# Side-chain substitutions in a nanobody against an MpsC domain protein

A methionine, the second of a pair at the very start of the target chain, lies where all three binding loops of the starting nanobody meet. The target is the Na+-translocating membrane potential-generating system MpsC domain-containing protein from Paenibacillaceae, possibly a single domain of it. All structures here are computed, and the changes in binding inferred from them have not been tested in the laboratory.

Target sequence: MMIAKGNEMTELKKLLSRFYNEVNKEIYGFGVNQLKISIEDNIIHFLVKHQRIVALKALELRHASTKLAVDHALHSEFKLRFLEKVEAETDLKVVSILRDYDPSTEWASTLAILE

Starting nanobody: QVQLVESGGGLVQPGGSLRLSCAASGSIRVLSAMGWYRQAPGKQRELVAHITTFGYTEYADSVKGRFTISRDNAKNTVYLQMNSLKPEDTAVYYCNEERIGLRPLVSGSRSSDTSWGQGTQVTVSS

Backbone model:
């Protein structure tokens, strides 16, 4: 087994950036901004900024519980689709995806733990 | 599992050229390298050239400038263009596919990390 060099790491990050953008467009309607990908051992961390769905902003005051449920469902759907895309298009095996999104600042953190 | 089929070997005079092909079928790793090793009688198998899925190449010093490895991702096929062949290039040439990992495995390598073809003979003789 060979170990990835700087060139392979750079190309892997480009590939993962494309996957992240594609899934984000599918779910939130937009690509992402300021995406930074860090790889250390079996951990890949994605730090990114992306827009909220405009309709969810309209629900904040009078429909908060519905907005929270929709936010949770979109969050879960992102994790599932991203996992599926990585495993379908690479030989990486994902043990867990940990993710949080702060809609007030539009920052998201996604951490993929590999075997 | 990747299945590898080599072709293009044969007998050639010194200074001649050959082009080896290696077609891969089955599940191909995105983080992998395909390449060529050679083994002459009584010698250890040695790297000739490899190319990663992303197109980065490495060559043995003894073949730099004479051999060119290339990859056709649409056909999942790797080619070795061998020019200016010398008698010392005589060997069985093996295609392989080898996993690229992000970190060293604690328990060492696994047999599933590498797949080998059956080999093709290249003979450079007058």
């Amino acid at each position: 087994m060979m170990i990835a060099k700087g060139n392979e790491m750079t190309e892997l990050k480009k590939l993962l950036s494309r996957f992240y953008n594609e899934v984000n467009k599918e779910i939130y309607g937009f690509g992402v901004n300021q995406l930074k990908i860090s790889i250390e051992d079996n951990i890949i961390h994605f730090l990114v900024k992306h827009q909220r769905i405009v309709a969810l902003k309209a629900l904040e005051l009078r429909h908060a519980s519905t907005k929270l449920a929709v936010d949770h469902a979109l969050h879960s759907e992102f994790k599932l689709r991203f996992l599926e895309k990585v495993e379908a298009e690479t030989d990486l095996k994902v043990v867990s995806i940990l993710r949080d999104y702060d809609p007030s600042t539009e920052w998201a953190s996604t951490l993929a733990i590999l075997e | 599992q990747v299945q590898l089929v080599e072709s293009g070997g044969g007998l050639v005079q010194p200074g001649g050229s050959l082009r080896l092909s290696c077609a891969a079928s089955g599940s191909i790793r995105v983080l992998s390298a395909m390449g060529w090793y050679r083994q002459a009688p009584g010698k250890q198998r040695e790297l000739v050239a490899h190319i990663t899925t992303f197109g980065y190449t490495e060559y043995a010093d003894s073949v730099k400038g004479r051999f060119t490895i290339s990859r056709d991702n649409a056909k999942n096929t790797v080619y070795l263009q061998m020019n200016s062949l010398k008698p010392e290039d005589t060997a069985v040439y093996y295609c392989n596919e080898e996993r690229i990992g992000l970190r060293p495995l604690v328990s060492g390598s696994r047999s599933s990390d590498t797949s080998w073809g059956q080999g093709t003979q290249v003979t450079v003789s007058s």

Numbering runs sequentially along each chain rather than by an antibody scheme, and residues are the binder's unless assigned to the target. Initially, the CDR1 loop rests on target Thr90 and Asp91, CDR2 faces the target helix bearing Asn7, Glu8 and Glu11, and CDR3 follows the target's N-terminus and reaches its Asp41 and Asn42. Each round modifies the incumbent, the best design so far, and is judged against it.

## Round 1: arginine 103 to leucine

With leucine at CDR3 position 103, the nanobody is predicted to bind more weakly. Arg103 lies against target Asp41 and Asn42, an acidic, polar patch that probably suits a cation better than a hydrocarbon. The variant cannot be placed reliably and is dropped.

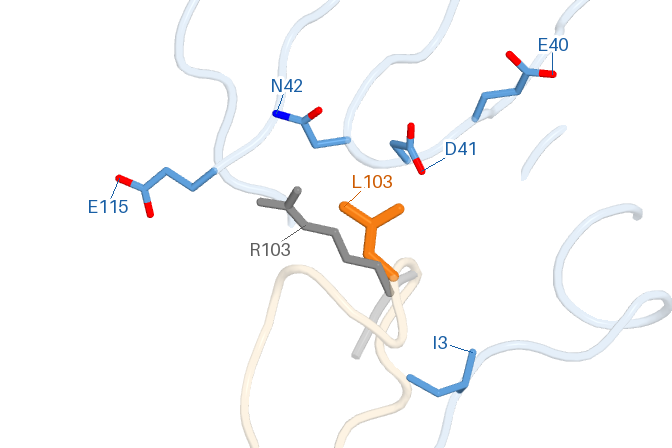
Arginine 103 to leucine near target Asp41 and Asn42, with the old side chain gray, the new one orange and target residues blue. Here and below, any dashes link polar atoms that lie close in one sampled model; the text goes by what most predictions agree on, which may be fewer bonds.

## Round 2: tyrosine 56 to glycine, glycine 101 to arginine, aspartate 113 to tyrosine

The variant carrying Gly56, Arg101 and Tyr113 is predicted to bind more weakly. In the incumbent, Tyr56 of CDR2 covers target Asn7 and hydrogen-bonds to target Glu11. In CDR3, Gly101 pairs with the backbone of target Met2 and Ala4, and Asp113 touches target Met1. Losing the ring or crowding the backbone pairing could be responsible, but no dependable pose distinguishes them.

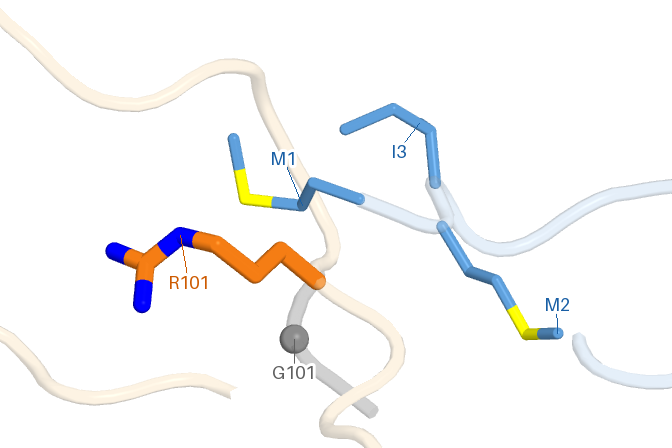
Glycine 101 to arginine beside target Met1, Met2 and Ile3.

## Round 3: leucine 31 to valine, phenylalanine 54 to arginine, tyrosine 56 to phenylalanine

Far weaker binding is predicted for Val31, Arg54 and Phe56 together. Leu31 of CDR1 originally grazes target Leu12, Asp91 and Leu92, while both CDR2 rings rest on target Glu11. Arginine might seem a natural partner for that glutamate, but the new contacts are uncertain and no single substitution can be blamed.

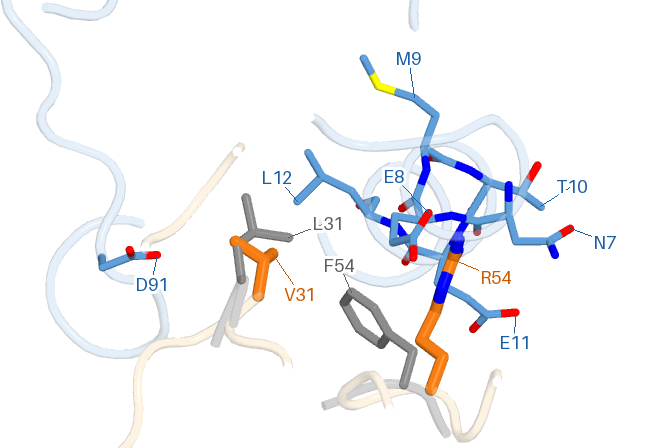
Phenylalanine 54 to arginine and leucine 31 to valine, overlaid on the incumbent's pose near target Glu11, Leu12 and Asp91.

## Round 4: histidine 50 to lysine, tyrosine 56 to serine, arginine 99 to tryptophan

With Lys50, Ser56 and Trp99, the design is predicted to bind much more weakly. His50 of CDR2 contacts target Met2, and Arg99 of CDR3 lies on target Met1 while pairing with the backbone of target Met2. The substitutions may disturb both this grip and that of Tyr56 on the helix, although the variant's placement is unresolved.

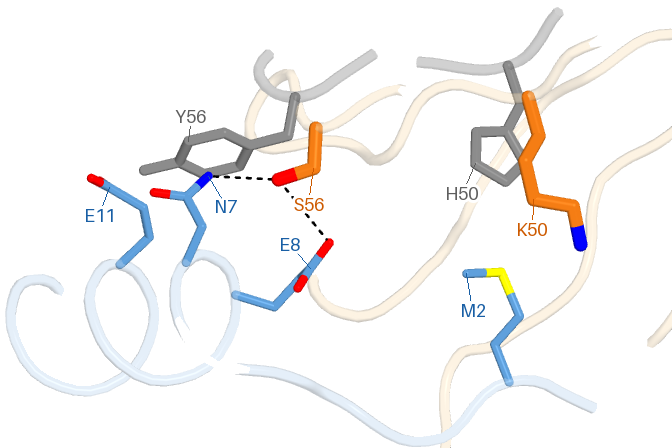
Tyrosine 56 to serine and histidine 50 to lysine, with target Met2, Asn7, Glu8 and Glu11.

## Round 5: arginine 29 to tryptophan, leucine 31 to lysine, arginine 99 to glutamate

Introducing Trp29, Lys31 and Glu99 weakens predicted binding greatly. The set removes the CDR1 arginine resting on target Asp91, puts a charge where Leu31 approaches target leucines, and reverses the charge beside target Met1. Each is plausibly unfavorable, but there is no trustworthy pose to confirm it.

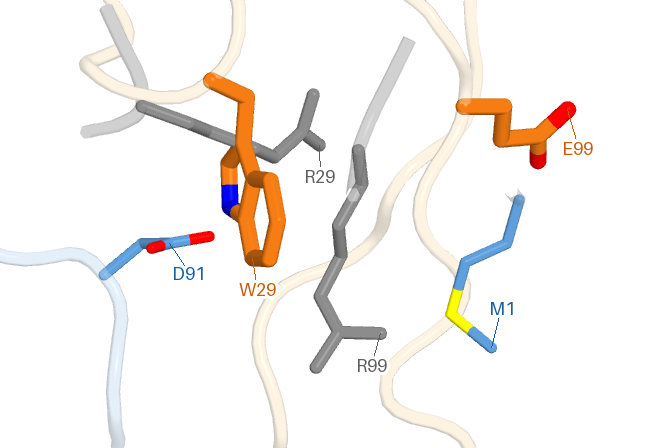
Arginine 99 to glutamate and arginine 29 to tryptophan, overlaid on the incumbent's pose near target Met1 and Asp91.

## Round 6: arginine 29 to methionine, valine 30 to alanine, phenylalanine 54 to leucine

The combination of Met29, Ala30 and Leu54 is predicted to bind far more weakly. The original residues meet target Asp91, Thr90 and Glu11, respectively. Their replacements cannot be located with confidence, though losing a charge and shrinking two hydrophobic side chains may loosen both loops.

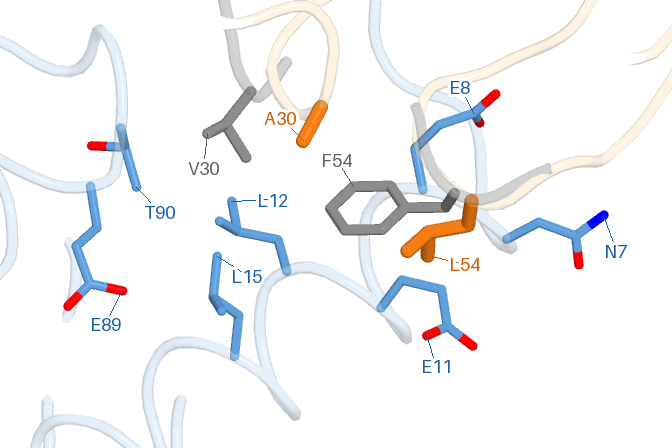
Phenylalanine 54 to leucine and valine 30 to alanine, overlaid on the incumbent's pose near target Glu11, Leu12 and Thr90.

## Round 7: arginine 99 to valine

Valine at position 99 alone gives weaker predicted binding. No clear pose emerges, but a short, branched side chain may fail to reproduce the packing of arginine on target Met1, or may alter the backbone that pairs with target Met2.

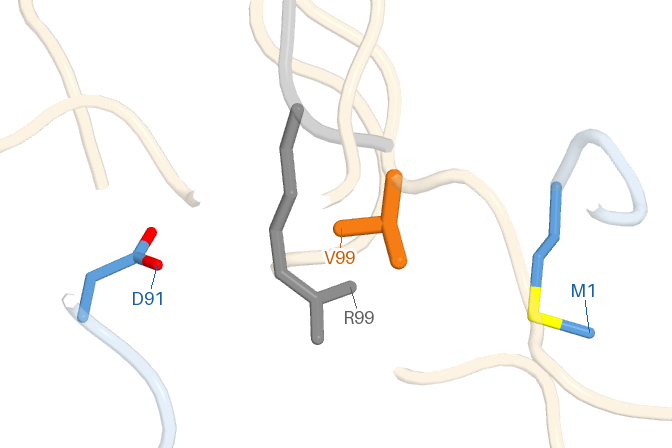
Arginine 99 to valine, with target Met1 and Asp91.

## Round 8: phenylalanine 54 to methionine, arginine 99 to serine, aspartate 113 to serine

A nanobody bearing Met54, Ser99 and Ser113 is predicted to bind more weakly. Two side chains lying against target Met1 are shortened, and the ring on target Glu11 is removed. Reduced packing is a reasonable inference, though the resulting geometry is uncertain.

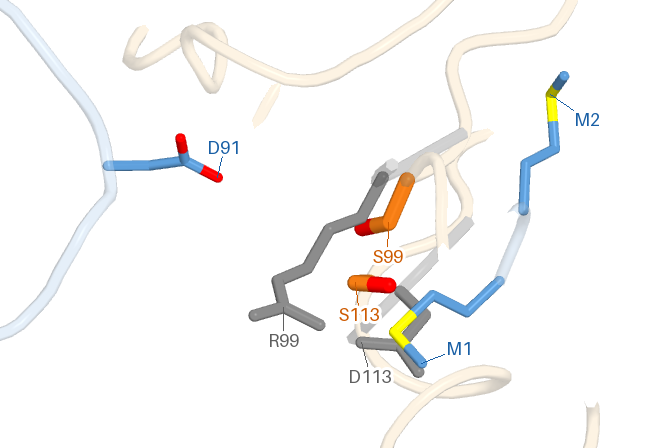
Arginine 99 to serine and aspartate 113 to serine, overlaid on the incumbent's pose near target Met1, Met2 and Asp91.

## Round 9: phenylalanine 54 to tyrosine

Predicted binding weakens with tyrosine at position 54. Phe54 sits against target Glu11, and the only addition is a hydroxyl, which may be costly to bury there. The variant has no reliable placement, and the starting design remains the incumbent.

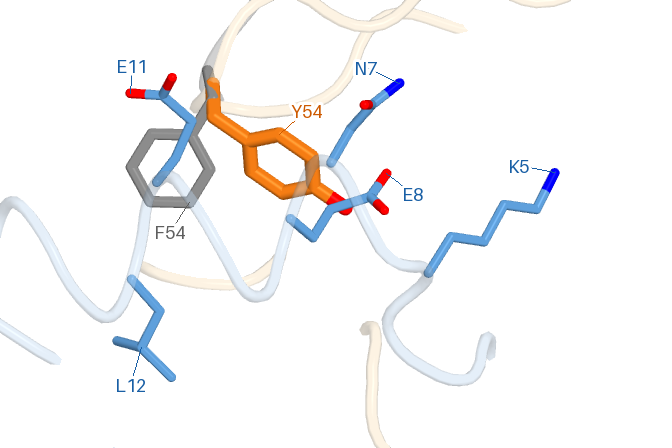
Phenylalanine 54 to tyrosine, overlaid on the incumbent's pose near target Glu8, Glu11 and Leu12.

## Round 10: isoleucine 100 to arginine

With arginine at CDR3 position 100, the nanobody is predicted to bind more tightly. Like isoleucine, it lies against target Met2 and Ala4, but it also reaches target Glu8 and forms a salt bridge. That pairing apparently outweighs the like charge of nearby target Lys5. Elsewhere, Leu31 gains contact with target Ala4, while His50 releases target Met2 and Glu98 releases target Met1. Arg100 is carried forward.

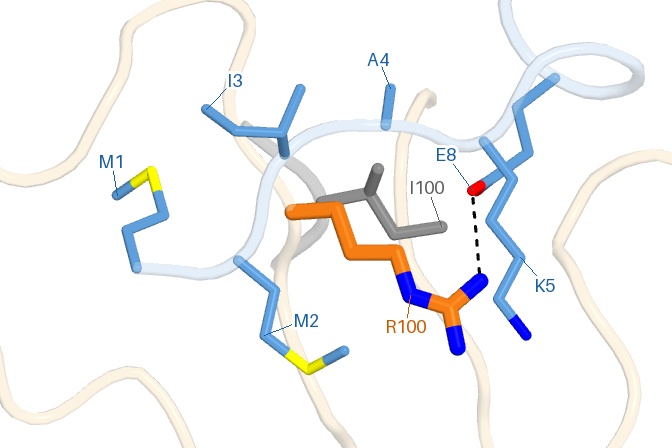
Isoleucine 100 to arginine among target Met2, Ala4, Lys5 and Glu8.

## Round 11: tyrosine 56 to phenylalanine, proline 104 to glutamate, leucine 105 to phenylalanine

Tighter binding is predicted for Phe56, Glu104 and Phe105 together. The pose shifts, and where Leu105 only brushes target Met1, Phe105 settles against target Ala4, Glu8, Met9 and Leu12. Phe56 gives up the hydrogen bond to target Glu11 but extends its packing to target Glu8. Glu104 loses the contact of proline with target Ile3 and finds no stable replacement.

Among other adjustments, Leu31 trades target Ala4 for target Leu92, Thr52 hydrogen-bonds to target Glu8, and Arg100 no longer sits close to target Lys5. Burial of the Phe105 ring against the helix is an attractive explanation, although this round does not isolate it. All three substitutions are kept.

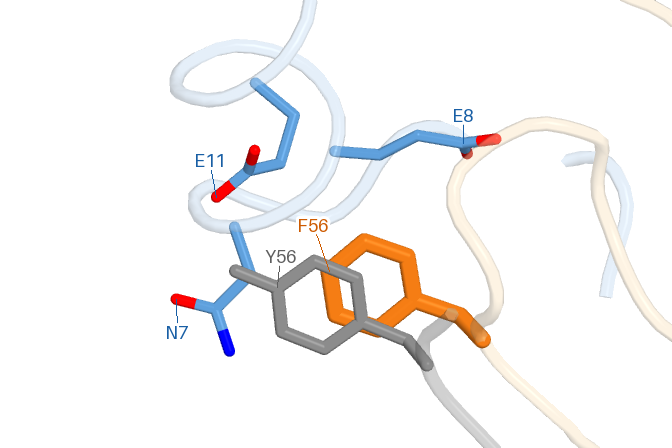
Tyrosine 56 to phenylalanine beside target Asn7, Glu8 and Glu11.

## Round 12: isoleucine 28 to valine, alanine 33 to tyrosine, glycine 108 to tyrosine

The variant with Val28, Tyr33 and Tyr108 is predicted to bind more weakly. In CDR1, position 28 stays marginal, and the packing of Ala33 on target Met2 gives way to a glancing contact with target Met1. In CDR3, Tyr108 replaces a scarcely engaged glycine and adds packing and a backbone hydrogen bond to target Lys5. These additions evidently do not offset the costs, and the incumbent stands.

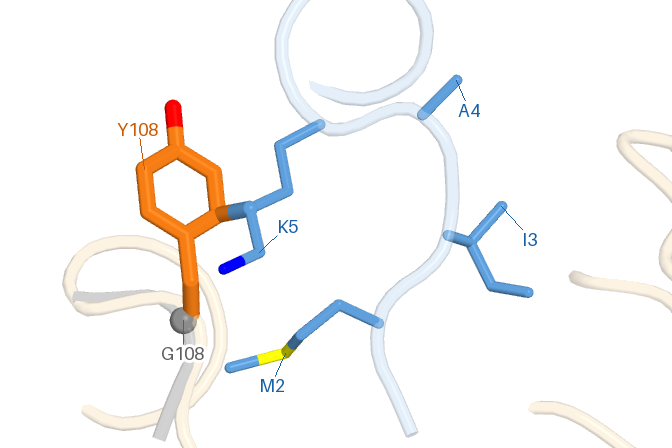
Glycine 108 to tyrosine near target Met2, Ala4 and Lys5.

## Round 13: isoleucine 28 to lysine, phenylalanine 105 to leucine, glycine 108 to leucine

Together, Lys28, Leu105 and Leu108 weaken predicted binding. Lys28 gains contacts with target Ala88, Thr90 and the Asp91 backbone, and Leu108 engages target Lys5. However, Leu105 retains only target Glu8 and Met9, Leu31 leaves target Leu92, and Thr52 loses its hydrogen bond to target Glu8. The lost hydrophobic packing may matter more than the gains, and the set is discarded.

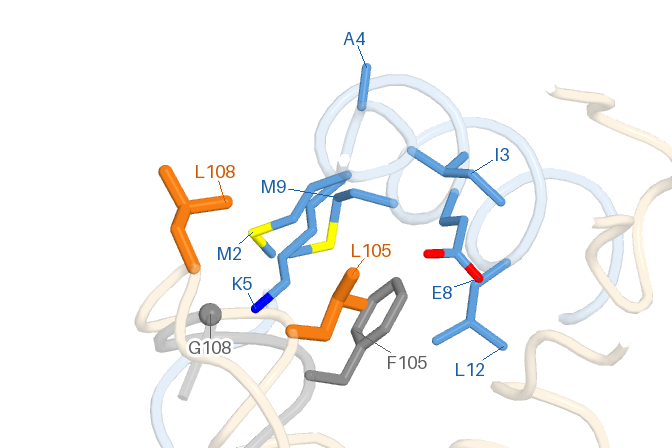
Phenylalanine 105 to leucine and glycine 108 to leucine, with target Lys5, Glu8, Met9 and Leu12.

## Round 14: glycine 101 to threonine, valine 106 to threonine, serine 111 to glycine

With Thr101, Thr106 and Gly111 in CDR3, the design is predicted to bind more tightly. Val106 only skims the target, whereas Thr106 lies against target Ile39, Glu40 and Asp41, hydrogen-bonds to the backbone of that aspartate, and makes a backbone hydrogen bond to target Lys5. Arg103 also gains a hydrogen bond to target Asn42.

Threonine resembles valine in shape but offers a hydroxyl, which probably suits this polar edge. Positions 101 and 111 make no lasting contact before or after, yet could influence the loop's shape. All three enter the incumbent.

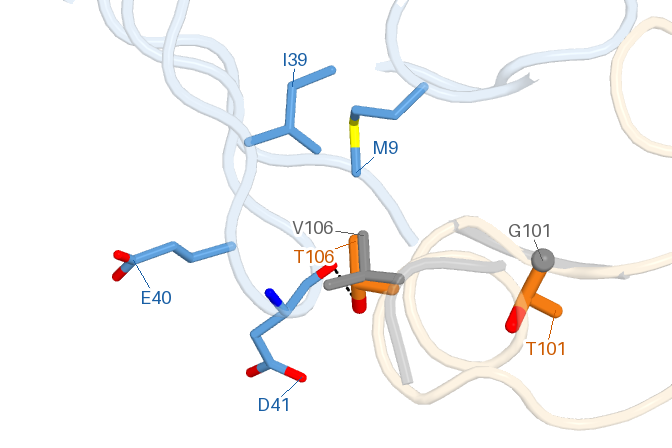
Valine 106 to threonine and glycine 101 to threonine, with target Met9, Ile39, Glu40 and Asp41.

## Round 15: threonine 52 to leucine, arginine 103 to tyrosine, glycine 108 to tryptophan

Much weaker binding is predicted with Leu52, Tyr103 and Trp108. Leucine cannot supply the hydrogen bond from Thr52 of CDR2 to target Glu8, nor tyrosine the salt bridge from Arg103 to target Asp41. Tryptophan may also crowd CDR3. Without a credible pose these remain inferences, and the incumbent is retained.

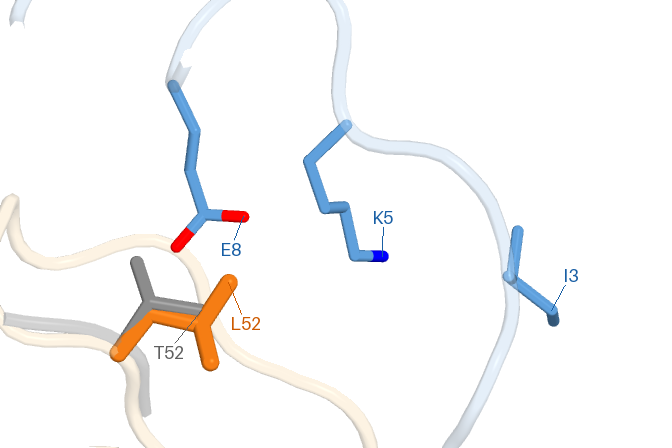
Threonine 52 to leucine near target Ile3, Lys5 and Glu8.

## Round 16: arginine 100 to isoleucine, phenylalanine 105 to leucine, serine 112 to threonine

The design carrying Ile100, Leu105 and Thr112 is predicted to bind far more weakly. Position 100 exchanges its salt bridge with target Glu8 for packing on target Met2, and position 105 keeps only target Met9. Position 112 remains unengaged. Glu98 regains target Met1, but Leu31 loses target Leu12 and Leu92, and Leu102 loses target Leu114. The result suggests that Arg100 and Phe105 support the wider interface, without separating their contributions.

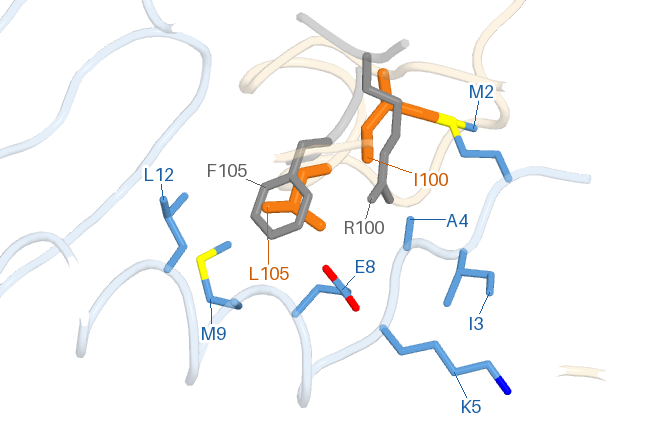
Phenylalanine 105 to leucine and arginine 100 to isoleucine, with target Met2, Glu8, Met9 and Leu12.

## The final design and what the predictions favor

The best design is that of round 14, which is predicted to bind far more tightly than the start and has a confidently modeled interface. Its new residues are Phe56, Arg100, Thr101, Glu104, Phe105, Thr106 and Gly111.

Final sequence: QVQLVESGGGLVQPGGSLRLSCAASGSIRVLSAMGWYRQAPGKQRELVAHITTFGFTEYADSVKGRFTISRDNAKNTVYLQMNSLKPEDTAVYYCNEERRTLREFTSGSRGSDTSWGQGTQVTVSS

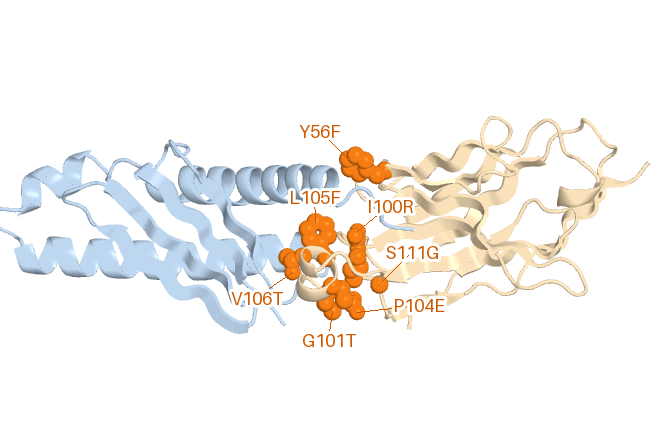
The final complex, with the target pale blue, the binder pale orange and side chains that differ from the start as orange spheres.

The predictions favor a binder that grips the target's first helix and adjacent strands over one that leans on its terminal methionines. Target Glu8 is central, taking a salt bridge from Arg100, the only gain isolated by a single substitution, and a hydrogen bond from Thr52. Phenylalanines at 54, 56 and 105 cover the surrounding helix. Aliphatic side chains complete the packing, with Val30 and Leu31 on target Leu92 and the untested Leu102 on target Ile39, Ile44 and Leu114. The acidic loops are met by polar partners: Arg103 and Thr106 at target Asp41, and Arg29 at target Asp91.

In the starting design, the predictions disfavor tyrosine at 54, valine at 99 and leucine at 103 individually. On evidence from combinations only, they also argue against small residues at 56, bulky residues at 108, and leucine in place of Thr52 or Phe105.